# Reading an antibody interface on a tardigrade protein

The target was an RlpA-like double-psi beta-barrel domain-containing protein from Hypsibius exemplaris, possibly just one domain of it.

Target sequence: MGACGKVNSDSELVAAVSTAVYGRDANPNNAAICGQCALVRHGNGKSVKVTIVDKCMACKLDDIDLSPTAFAQLAEHARGRIPVSWSIVSR

The starting binder was an antibody Fv: VH: EVKLQESGAELVKPGASVKLSCKASGYTFTDYIMDWVKQRPGQGLEWIGNIVIRLGETNYNEKFKNKATLTVDTSSSTAYMQLSSLTSDDSAVYYCARTSTSRYSVSSSFDRFWGQGTSVTVSS VL: DIVMTQSQKFMSTSVGDRVSITCKASQNIGIEVSWYQQKPGKSPKPLIYWASRRYTGVPDRFTGSRSGTDFTLTISNVQSEDLADYFCEQSYSLPFTFGAGTKLELK

Modelled complex:
């Protein structure tokens, strides 16, 4: 169960954001960021659109933690963590 | 506390095999990558390969794919590296290193955490 | 494979100095460079990741920077405990590769 009140799988294109970004709403299931889309870009020219569904307690302010399927759109899993930029976008 | 405990020093003969271990504690073993790195005196560091443990995916530096075999035992939170057909060029310190992965519900304080190293000496 | 070149094997310094250790990538790798400190008989200690971000607990006198494919670790106000080997690693492409290292020595 993610902080947005839904169960998500590793096969979905989903992500978690930092508590600072997420915690702008008093009710985590009603957070304004839940269900919003982010376009995530890696420096190799690849990008992926993901749905924000959870908070990441270990994330710094602008970190985004991608599901395995979303990560694979950007890079081999063997690279671990990769630098990305991201922004909220329309569906 | 995150800890990687590598197995003890090995003195082995040419042509033999050795299996090094790296026991992890203080974190969820399957949420991370385990890298292996070779260091010979005066020759610097070489990445041998890694395992993406959650996915069971192994990746090798082409230089080592016929030398090293990487495995894990998730029940004991232990990573292994077997080195085969040992020669004097295999004499080195071998490190395991934990590397963070992308995932959206797990806490981590570092991207990479190194074990203390295992010395392997190949001599006749 | 991507070659990471540290052209200086040794650098001499004095306590209180400012030193810069360089690492050049053989191709564009974005910011995906890490810096490590290693003392004799010890495992590598991570200092910097993604060119310029410090690991928790690393003193502010260690800074990392990038200009194209040239990466620099700068140590301001060098302390005696900073005398060690320093090397870079690229994590942009498999296999990951390391620079040969730069030994920081006391004059």
């Amino acid at each position: 169960m993610g902080a947005c009140g839904k169960v998500n799988s590793d096969s979905e294109l989903v992500a978690a954001v930092s508590t600072a970004v997420y915690g702008r709403d008093a009710n985590p299931n009603n957070a304004a960021i839940c269900g919003q889309c982010a376009l995530v870009r890696h420096g190799n020219g690849k990008s992926v659109k993901v749905t924000i569904v959870d908070k990441c307690m270990a994330c710094k302010l602008d970190d985004i933690d991608l599901s395995p399927t979303a990560f694979a759109q950007l890079a081999e899993h063997a690279r671990g963590r990769i630098p990305v930029s991201w922004s909220i976008v329309s569906r | 506390e995150v800890k990687l405990q590598e197995s003890g020093a090995e003195l082995v003969k040419p042509g033999a095999s050795v299996k090094l271990s790296c026991k992890a504690s203080g974190y969820t073993f399957t949420d991370y990558i385990m890298d292996w790195v070779k260091q010979r005196p005066g020759q610097g560091l070489e990445w041998i390969g890694n395992i993406v443990i959650r996915l069971g995916e192994t990746n090798y530096n082409e230089k080592f794919k016929n030398k090293a075999t990487l495995t894990v035992d998730t029940s004991s939170s232990t990573a292994y590296m077997q080195l085969s057909s040992l020669t004097s060029d295999d004499s080195a310190v071998y490190y395991c290193a934990r590397t963070s992965t992308s995932r959206y519900s797990v806490s981590s304080s570092f991207d990479r955490f190194w074990g203390q190293g295992t010395s392997v000496t190949v001599s006749s | 494979d991507i070659v990471m070149t540290q052209s200086q094997k040794f650098m001499s310094t004095s306590v209180g100095d400012r030193v810069s250790i360089t690492c050049k990538a053989s191709q564009n790798i974005g910011i995906e460079v890490s810096w490590y400190q290693q003392k004799p008989g010890k495992s590598p200690k991570p200092l910097i990741y993604w060119a310029s971000r410090r690991y928790t607990g690393v003193p502010d006198r260690f800074t990392g920077s990038r200009s194209g494919t040239d990466f620099t670790l700068t140590i301001s106000n060098v302390q005696s405990e900073d005398l060690a080997d320093y090397f870079c690693e690229q994590s942009y492409s498999l296999p990951f590769t390391f620079g040969a290292g730069t030994k920081l020595e006391l004059k």

Binder residues carry H: or L: for the heavy or light chain and are numbered sequentially along each; target residues have no prefix. All structures and binding changes here were computed, not measured.

At the start, CDR-H3 lay against D65, L66, F71 and R81, while CDR-H2 covered H77 and A78. The light chain rested on R81 to P83 and formed a salt bridge from L:E32 to R79. Each variant was compared with its parent sequence, the best design up to that point.

## Variant 1

The mutations were R to K at H:54, S to T at H:100, S to G at H:102 and R to K at H:103. H:R54 had formed a salt bridge with D10, H:S100 had touched R81, and H:S102 and H:R103 had hydrogen-bonded to D65.

Predicted affinity showed no real departure from the parent sequence, which was retained. H:T100 met G80 and H:K103 kept the backbone bond to D65. The D10 bridge and the serine's hydrogen bonds disappeared, suggesting that they were dispensable.

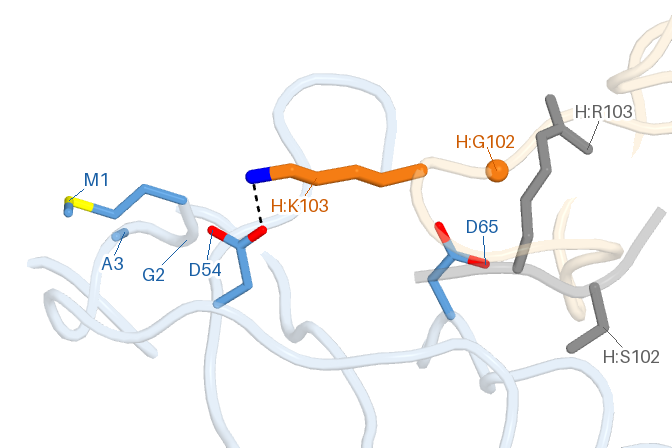
R to K at H:103 and S to G at H:102 are overlaid near D54 and D65, with old side chains gray, new ones orange and target residues blue. Throughout, dashed lines are the polar contacts of just the one model drawn; only those that persist from model to model count as bonds in the text.

## Variant 2

This variant combined R to K at H:103 with Y to E at L:92. The old residues had bonded through their backbones to D65 and R79, respectively.

The pair was predicted to favor binding and became the parent sequence. L:E92 kept its backbone bond and added a salt bridge to R79, while H:K103 only grazed D65. The new charge pairing plausibly helped, but the pose also shifted, bringing H:E57 to H77 and H:S109 to R81.

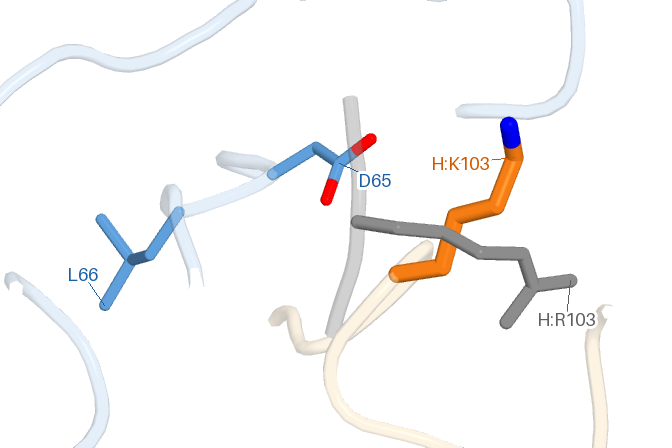
R to K at H:103 is shown beside D65 and L66.

## Variant 3

CDR-H3 received S to P at H:100, S to G at H:102, Y to L at H:104 and V to P at H:106. H:S100 had contacted R81, H:S102 F71, H:Y104 C56, A58 and R81, and H:V106 D63.

Modelled binding was higher, and all four mutations were carried forward. H:L104 nestled among L66, F71, R81, I82 and V84, with a backbone bond to I64. The backbone from H:100 to H:102 bonded to R81. Burying leucine in this largely hydrophobic pocket probably helped, and the prolines and glycine may have shaped the loop, though none was tested alone.

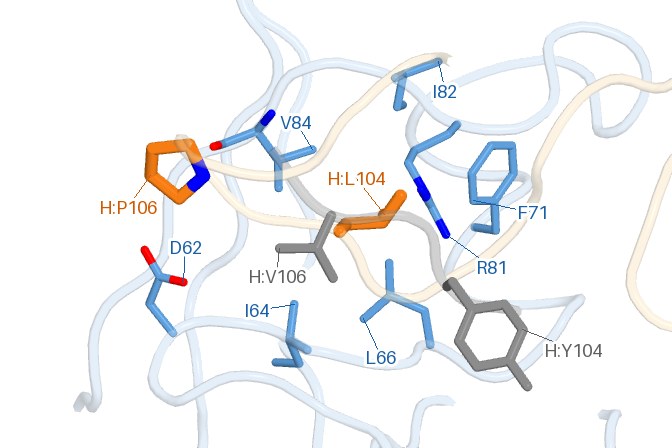
Y to L at H:104 and V to P at H:106 are shown with D62, I64, L66, F71, I82 and V84.

## Variant 4

Next came P to Y at H:100 and T to Q at H:101, where both old backbones had bonded to R81.

One would expect this variant to bind far more weakly, so the parent sequence stayed. H:Y100 reached D65, but the pose shifted and the backbone bonds from H:100 to H:102 were lost. The larger side chains probably disrupted the loop's fit around R81.

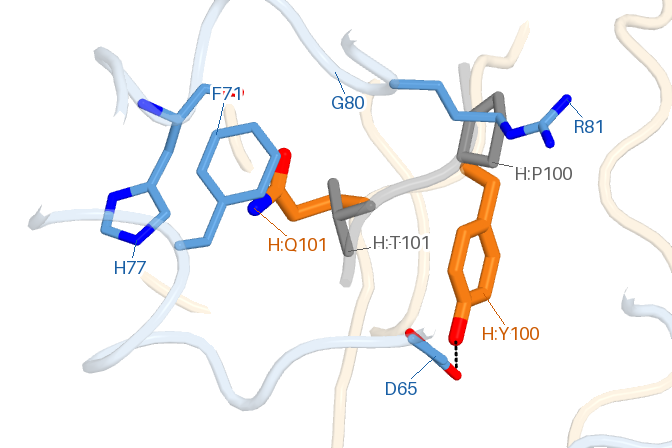
P to Y at H:100 and T to Q at H:101 are shown near D65, H77 and R81.

## Variant 5

The mutations were S to N at H:107 and L to T at L:94. The serine had hydrogen-bonded to D62, and the leucine had leaned on E76 and A78.

Together they were predicted to enhance affinity, giving a new parent sequence. H:N107 made no lasting contact, whereas L:T94 bonded to E76 through both backbone and side chain. A hydroxyl suits a carboxylate neighbor, making threonine the likelier contributor.

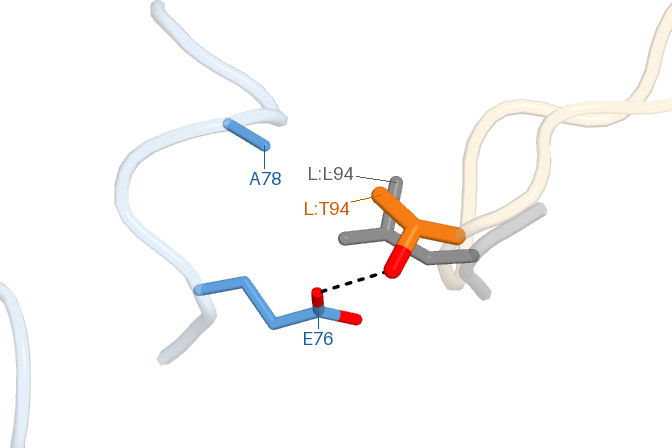
L to T at L:94 is shown with E76 and A78.

## Variant 6

This variant made R to G at H:54, L to D at H:104, S to D at H:109 and F to Y at L:96. H:R54 had grazed P68, H:L104 had filled the pocket, H:S109 had bonded to R81, and L:F96 had covered A78 and R79.

If tested, it should fall far behind the parent sequence, and it was dropped. L:Y96 gained hydrogen bonds to the target backbone, but H:D109 lost R81 and H:D104 left the pocket. Burying a charge among hydrophobic side chains is costly, so H:D104 was the main suspect.

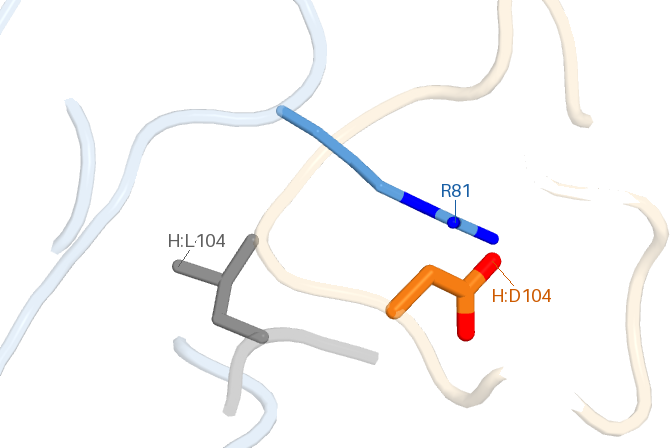
L to D at H:104 is shown near R81.

## Variant 7

The mutations were V to A at H:52, E to S at H:57, T to V at H:99 and S to P at H:109. H:V52 and H:E57 had held H77, H:T99 had brushed R79, and H:S109 had bonded to R81.

Computed affinity declined sharply, leaving the parent sequence in place. H:V99 and H:P109 preserved their contacts, but H:A52, H:S57 and the neighboring H:L55 all let go of H77. The shorter side chains probably could not reach it.

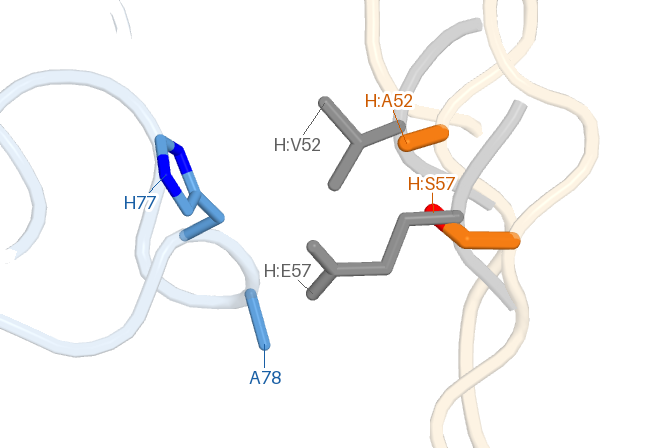
E to S at H:57 and V to A at H:52 are shown with H77 and A78.

## Variant 8

Here S to E at H:109 accompanied G to D at L:30. The serine's backbone had bonded to R81, while the glycine had no stable contact.

The pair was predicted to be neutral for binding and was not kept. L:D30 touched G43, and H:E109 retained the bond to R81 without forming a salt bridge. A backbone bond can survive a side-chain swap, which likely explains the tolerance.

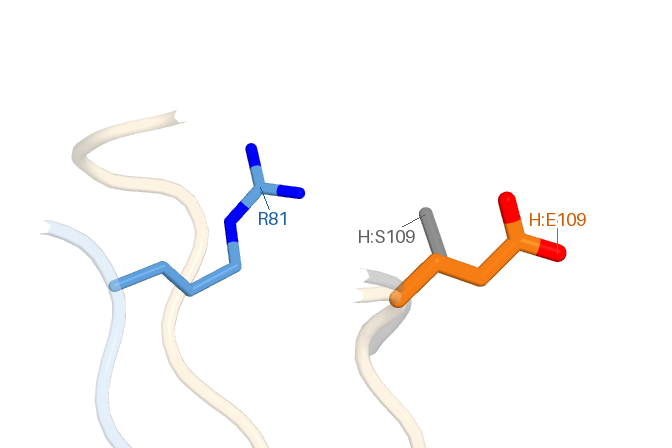
S to E at H:109 is shown beside R81.

## Variant 9

The mutations were N to F at H:59 and K to N at H:103. H:N59 had touched A78, and H:K103 had lain against A58 and D63 with a backbone bond to D65.

Modelled binding was much lower, and the variant was discarded. H:F59 touched H77 and A78. H:N103 kept the backbone bond but lost the packing, and H:S105 left D62. Removing a positive charge near these aspartates may have hurt, although the phenylalanine could share the blame.

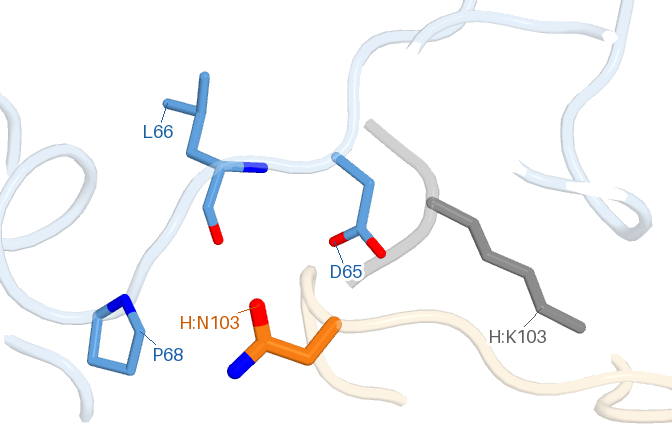
K to N at H:103 is shown near D65, L66 and P68.

## Variant 10

CDR-H3 received P to S at H:100, G to M at H:102, K to G at H:103 and P to K at H:106. H:P100 and H:G102 had bonded to R81, H:K103 had bonded to D65, and H:P106 had skimmed V84 and S85.

One would expect far weaker binding, so none was adopted. H:M102 met F71 and H77, and H:K106 bonded to the V84 backbone. However, H:101 and H:102 lost their bonds to R81, and H:G103 lost D65. Moving glycine and removing prolines probably changed the loop's preferred shape.

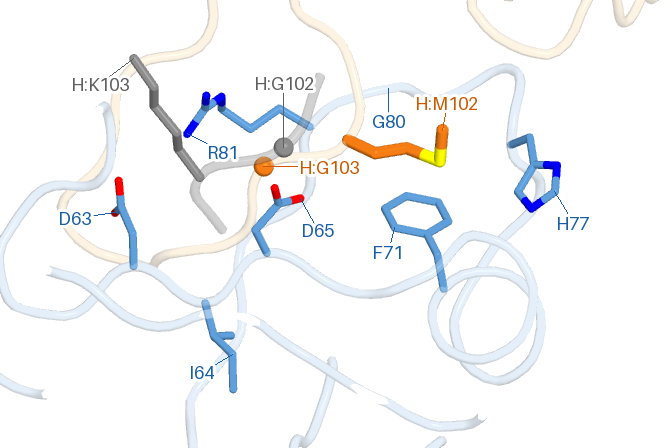
K to G at H:103 and G to M at H:102 are shown with D63, D65, F71, H77 and R81.

## Variant 11

This variant made N to Y at H:50, P to M at H:100, S to F at H:105 and P to W at H:106. H:N50 had bonded to the A78 backbone and H:P100 to R81. H:S105 had contacted D62 and D63, and H:P106 had skimmed V84 and S85.

The set was predicted to reduce affinity greatly and was rejected. No reliable pose emerged, so crowding by the larger side chains was only a guess at the cause.

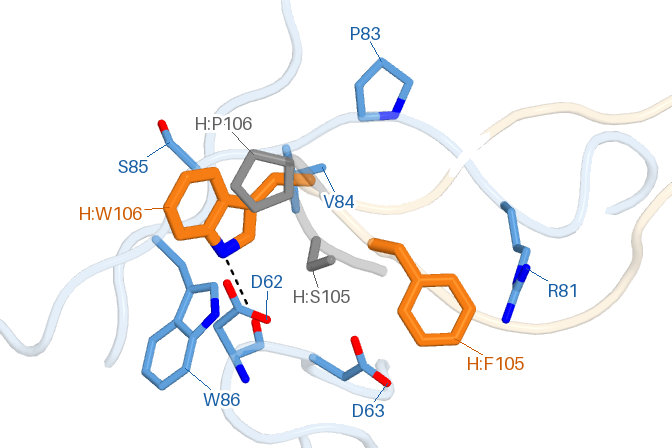
S to F at H:105 and P to W at H:106 are shown near D62, D63, V84 and S85.

## Variant 12

The mutations were R to K at H:54, which had grazed P68, and W to F at L:50, which had covered R81, I82 and P83.

If tested, this variant should come out about level with the parent sequence, which stayed. H:K54 made no lasting contact, and L:F50 lost R81 but still covered I82 and P83. A smaller aromatic ring apparently sufficed.

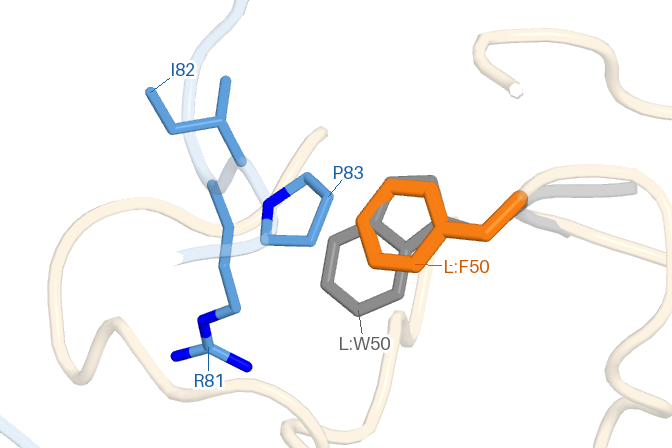
W to F at L:50 is shown with R81, I82 and P83.

## Variant 13

CDR-H3 received G to D at H:102, L to I at H:104, S to A at H:108 and S to Q at H:109. H:G102 and H:S109 had bonded to R81, H:L104 had filled the pocket, and H:S108 had brushed D63 and R81.

Predicted affinity fell steeply, and the parent sequence stood. H:A108 and H:Q109 contacted R81, but H:D102 sat close to the like-charged D65, and H:I104 lost F71 and R81. Repulsion and a poorer pocket fit may both have contributed.

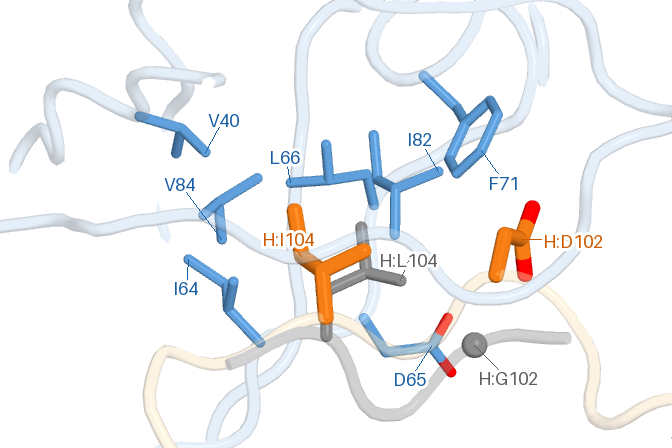
L to I at H:104 and G to D at H:102 are shown with I64, D65, L66, F71, I82 and V84.

## Variant 14

The mutations were V to I at H:52, L to V at H:104, P to S at H:106 and F to Y at L:96. The old residues had touched, in order, H77, the pocket, the edge of V84 and S85, and A78 with R79.

The combination was predicted to be strongly unfavorable and was dropped. Without a trustworthy pose, contacts could not explain the result, though valine may be too short for the pocket.

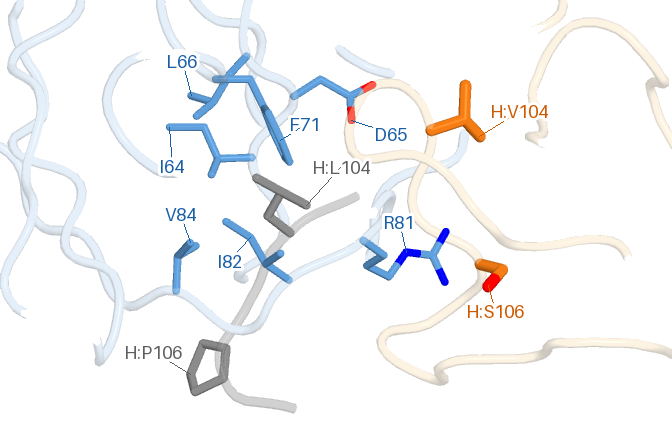
L to V at H:104 and P to S at H:106 are laid onto the parent pose near L66, F71, I82 and V84.

## Variant 15

This variant made G to H at H:102, L to F at H:104, S to T at H:109 and F to Y at H:110. All four old residues had contacted R81, with H:L104 also occupying the pocket.

Computed binding was far lower, so the parent sequence remained. H:T109 and H:Y110 kept R81, but H:H102 traded it for F71, and H:F104 had no stable contact. The pocket seemed to need a particular shape as well as hydrophobicity.

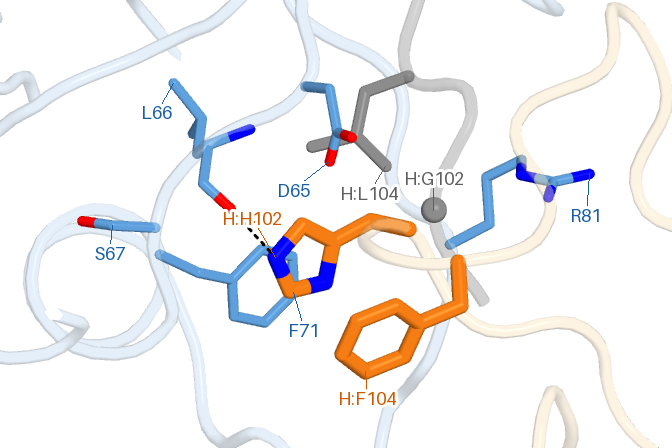
L to F at H:104 and G to H at H:102 are shown near D65, L66, F71 and R81.

## Variant 16

The mutations were N to M at H:50, which had bonded to the A78 backbone, and T to E at H:99, which had brushed R79.

One would expect much weaker binding, and the pair was set aside. No dependable pose was found. Methionine's side chain cannot donate asparagine's hydrogen bond, but the added charge could also have been responsible.

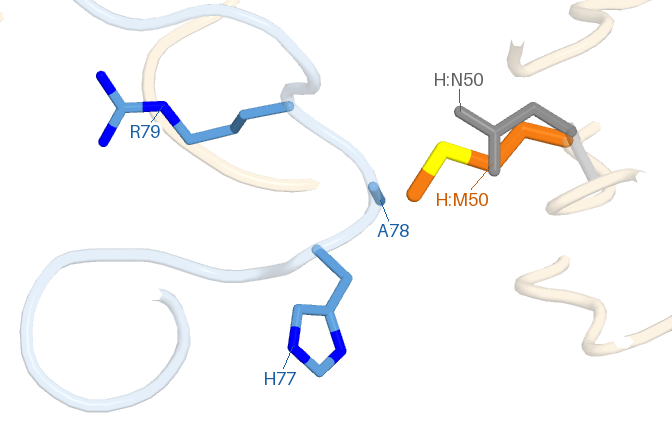
N to M at H:50 is laid onto the parent pose beside H77, A78 and R79.

## Variant 17

CDR-H3 received P to H at H:100, L to Y at H:104, S to H at H:109 and F to P at H:110. Each old residue had contacted R81, and H:L104 had filled the pocket.

These mutations were predicted to reduce affinity severely and were not kept. H:H100 and H:Y104 merely rested on R81, while H:H109 and H:P110 lost contact. Emptying the pocket and losing the backbone bonds to R81 probably both mattered.

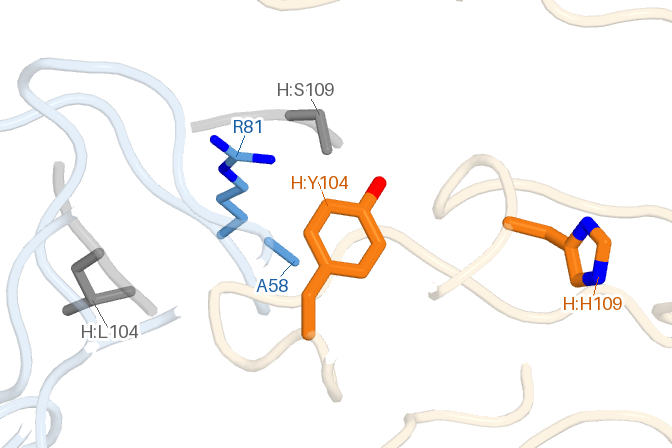
L to Y at H:104 and S to H at H:109 are shown near A58 and R81.

## What this target wants from a binder

The best design was variant 5, which included the mutations of variants 2 and 3. It was predicted to bind far better than the start, with moderate confidence in the modelled interface.

Final sequence: VH: EVKLQESGAELVKPGASVKLSCKASGYTFTDYIMDWVKQRPGQGLEWIGNIVIRLGETNYNEKFKNKATLTVDTSSSTAYMQLSSLTSDDSAVYYCARTPTGKLSPNSSFDRFWGQGTSVTVSS VL: DIVMTQSQKFMSTSVGDRVSITCKASQNIGIEVSWYQQKPGKSPKPLIYWASRRYTGVPDRFTGSRSGTDFTLTISNVQSEDLADYFCEQSESTPFTFGAGTKLELK

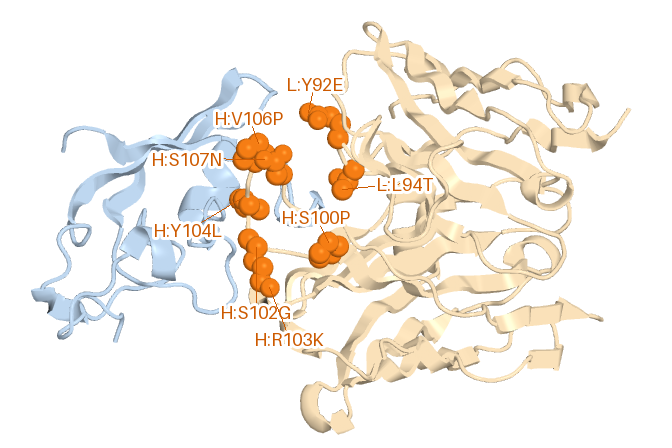
The final complex shows the target in pale blue, the binder in pale orange and side chains that differ from the start as orange spheres.

Because mutations always came in groups, preferences at single positions are inferences. The predictions favor leucine at H:104, in the pocket lined by L66, F71, I82 and V84. Around it, they favor proline at H:100 and H:106, glycine at H:102 and lysine at H:103, in a loop whose backbone bonds to R81, I64 and D65. H:F110 and the acidic H:D111 complete the hold on R81.

On the light chain, they favor glutamates at L:32 and L:92 for R79, threonine at L:94 for E76, and an aromatic ring at L:50 over I82 and P83. In CDR-H2, they favor keeping H:N50 for the A78 backbone, and H:V52, H:L55 and H:E57 around H77. H:54 tolerated lysine and H:109 glutamate.

The predictions argue against charged, aromatic or beta-branched residues at H:104, bulky or acidic ones at H:102, large ones at H:100, and shortening the side chains that reach H77.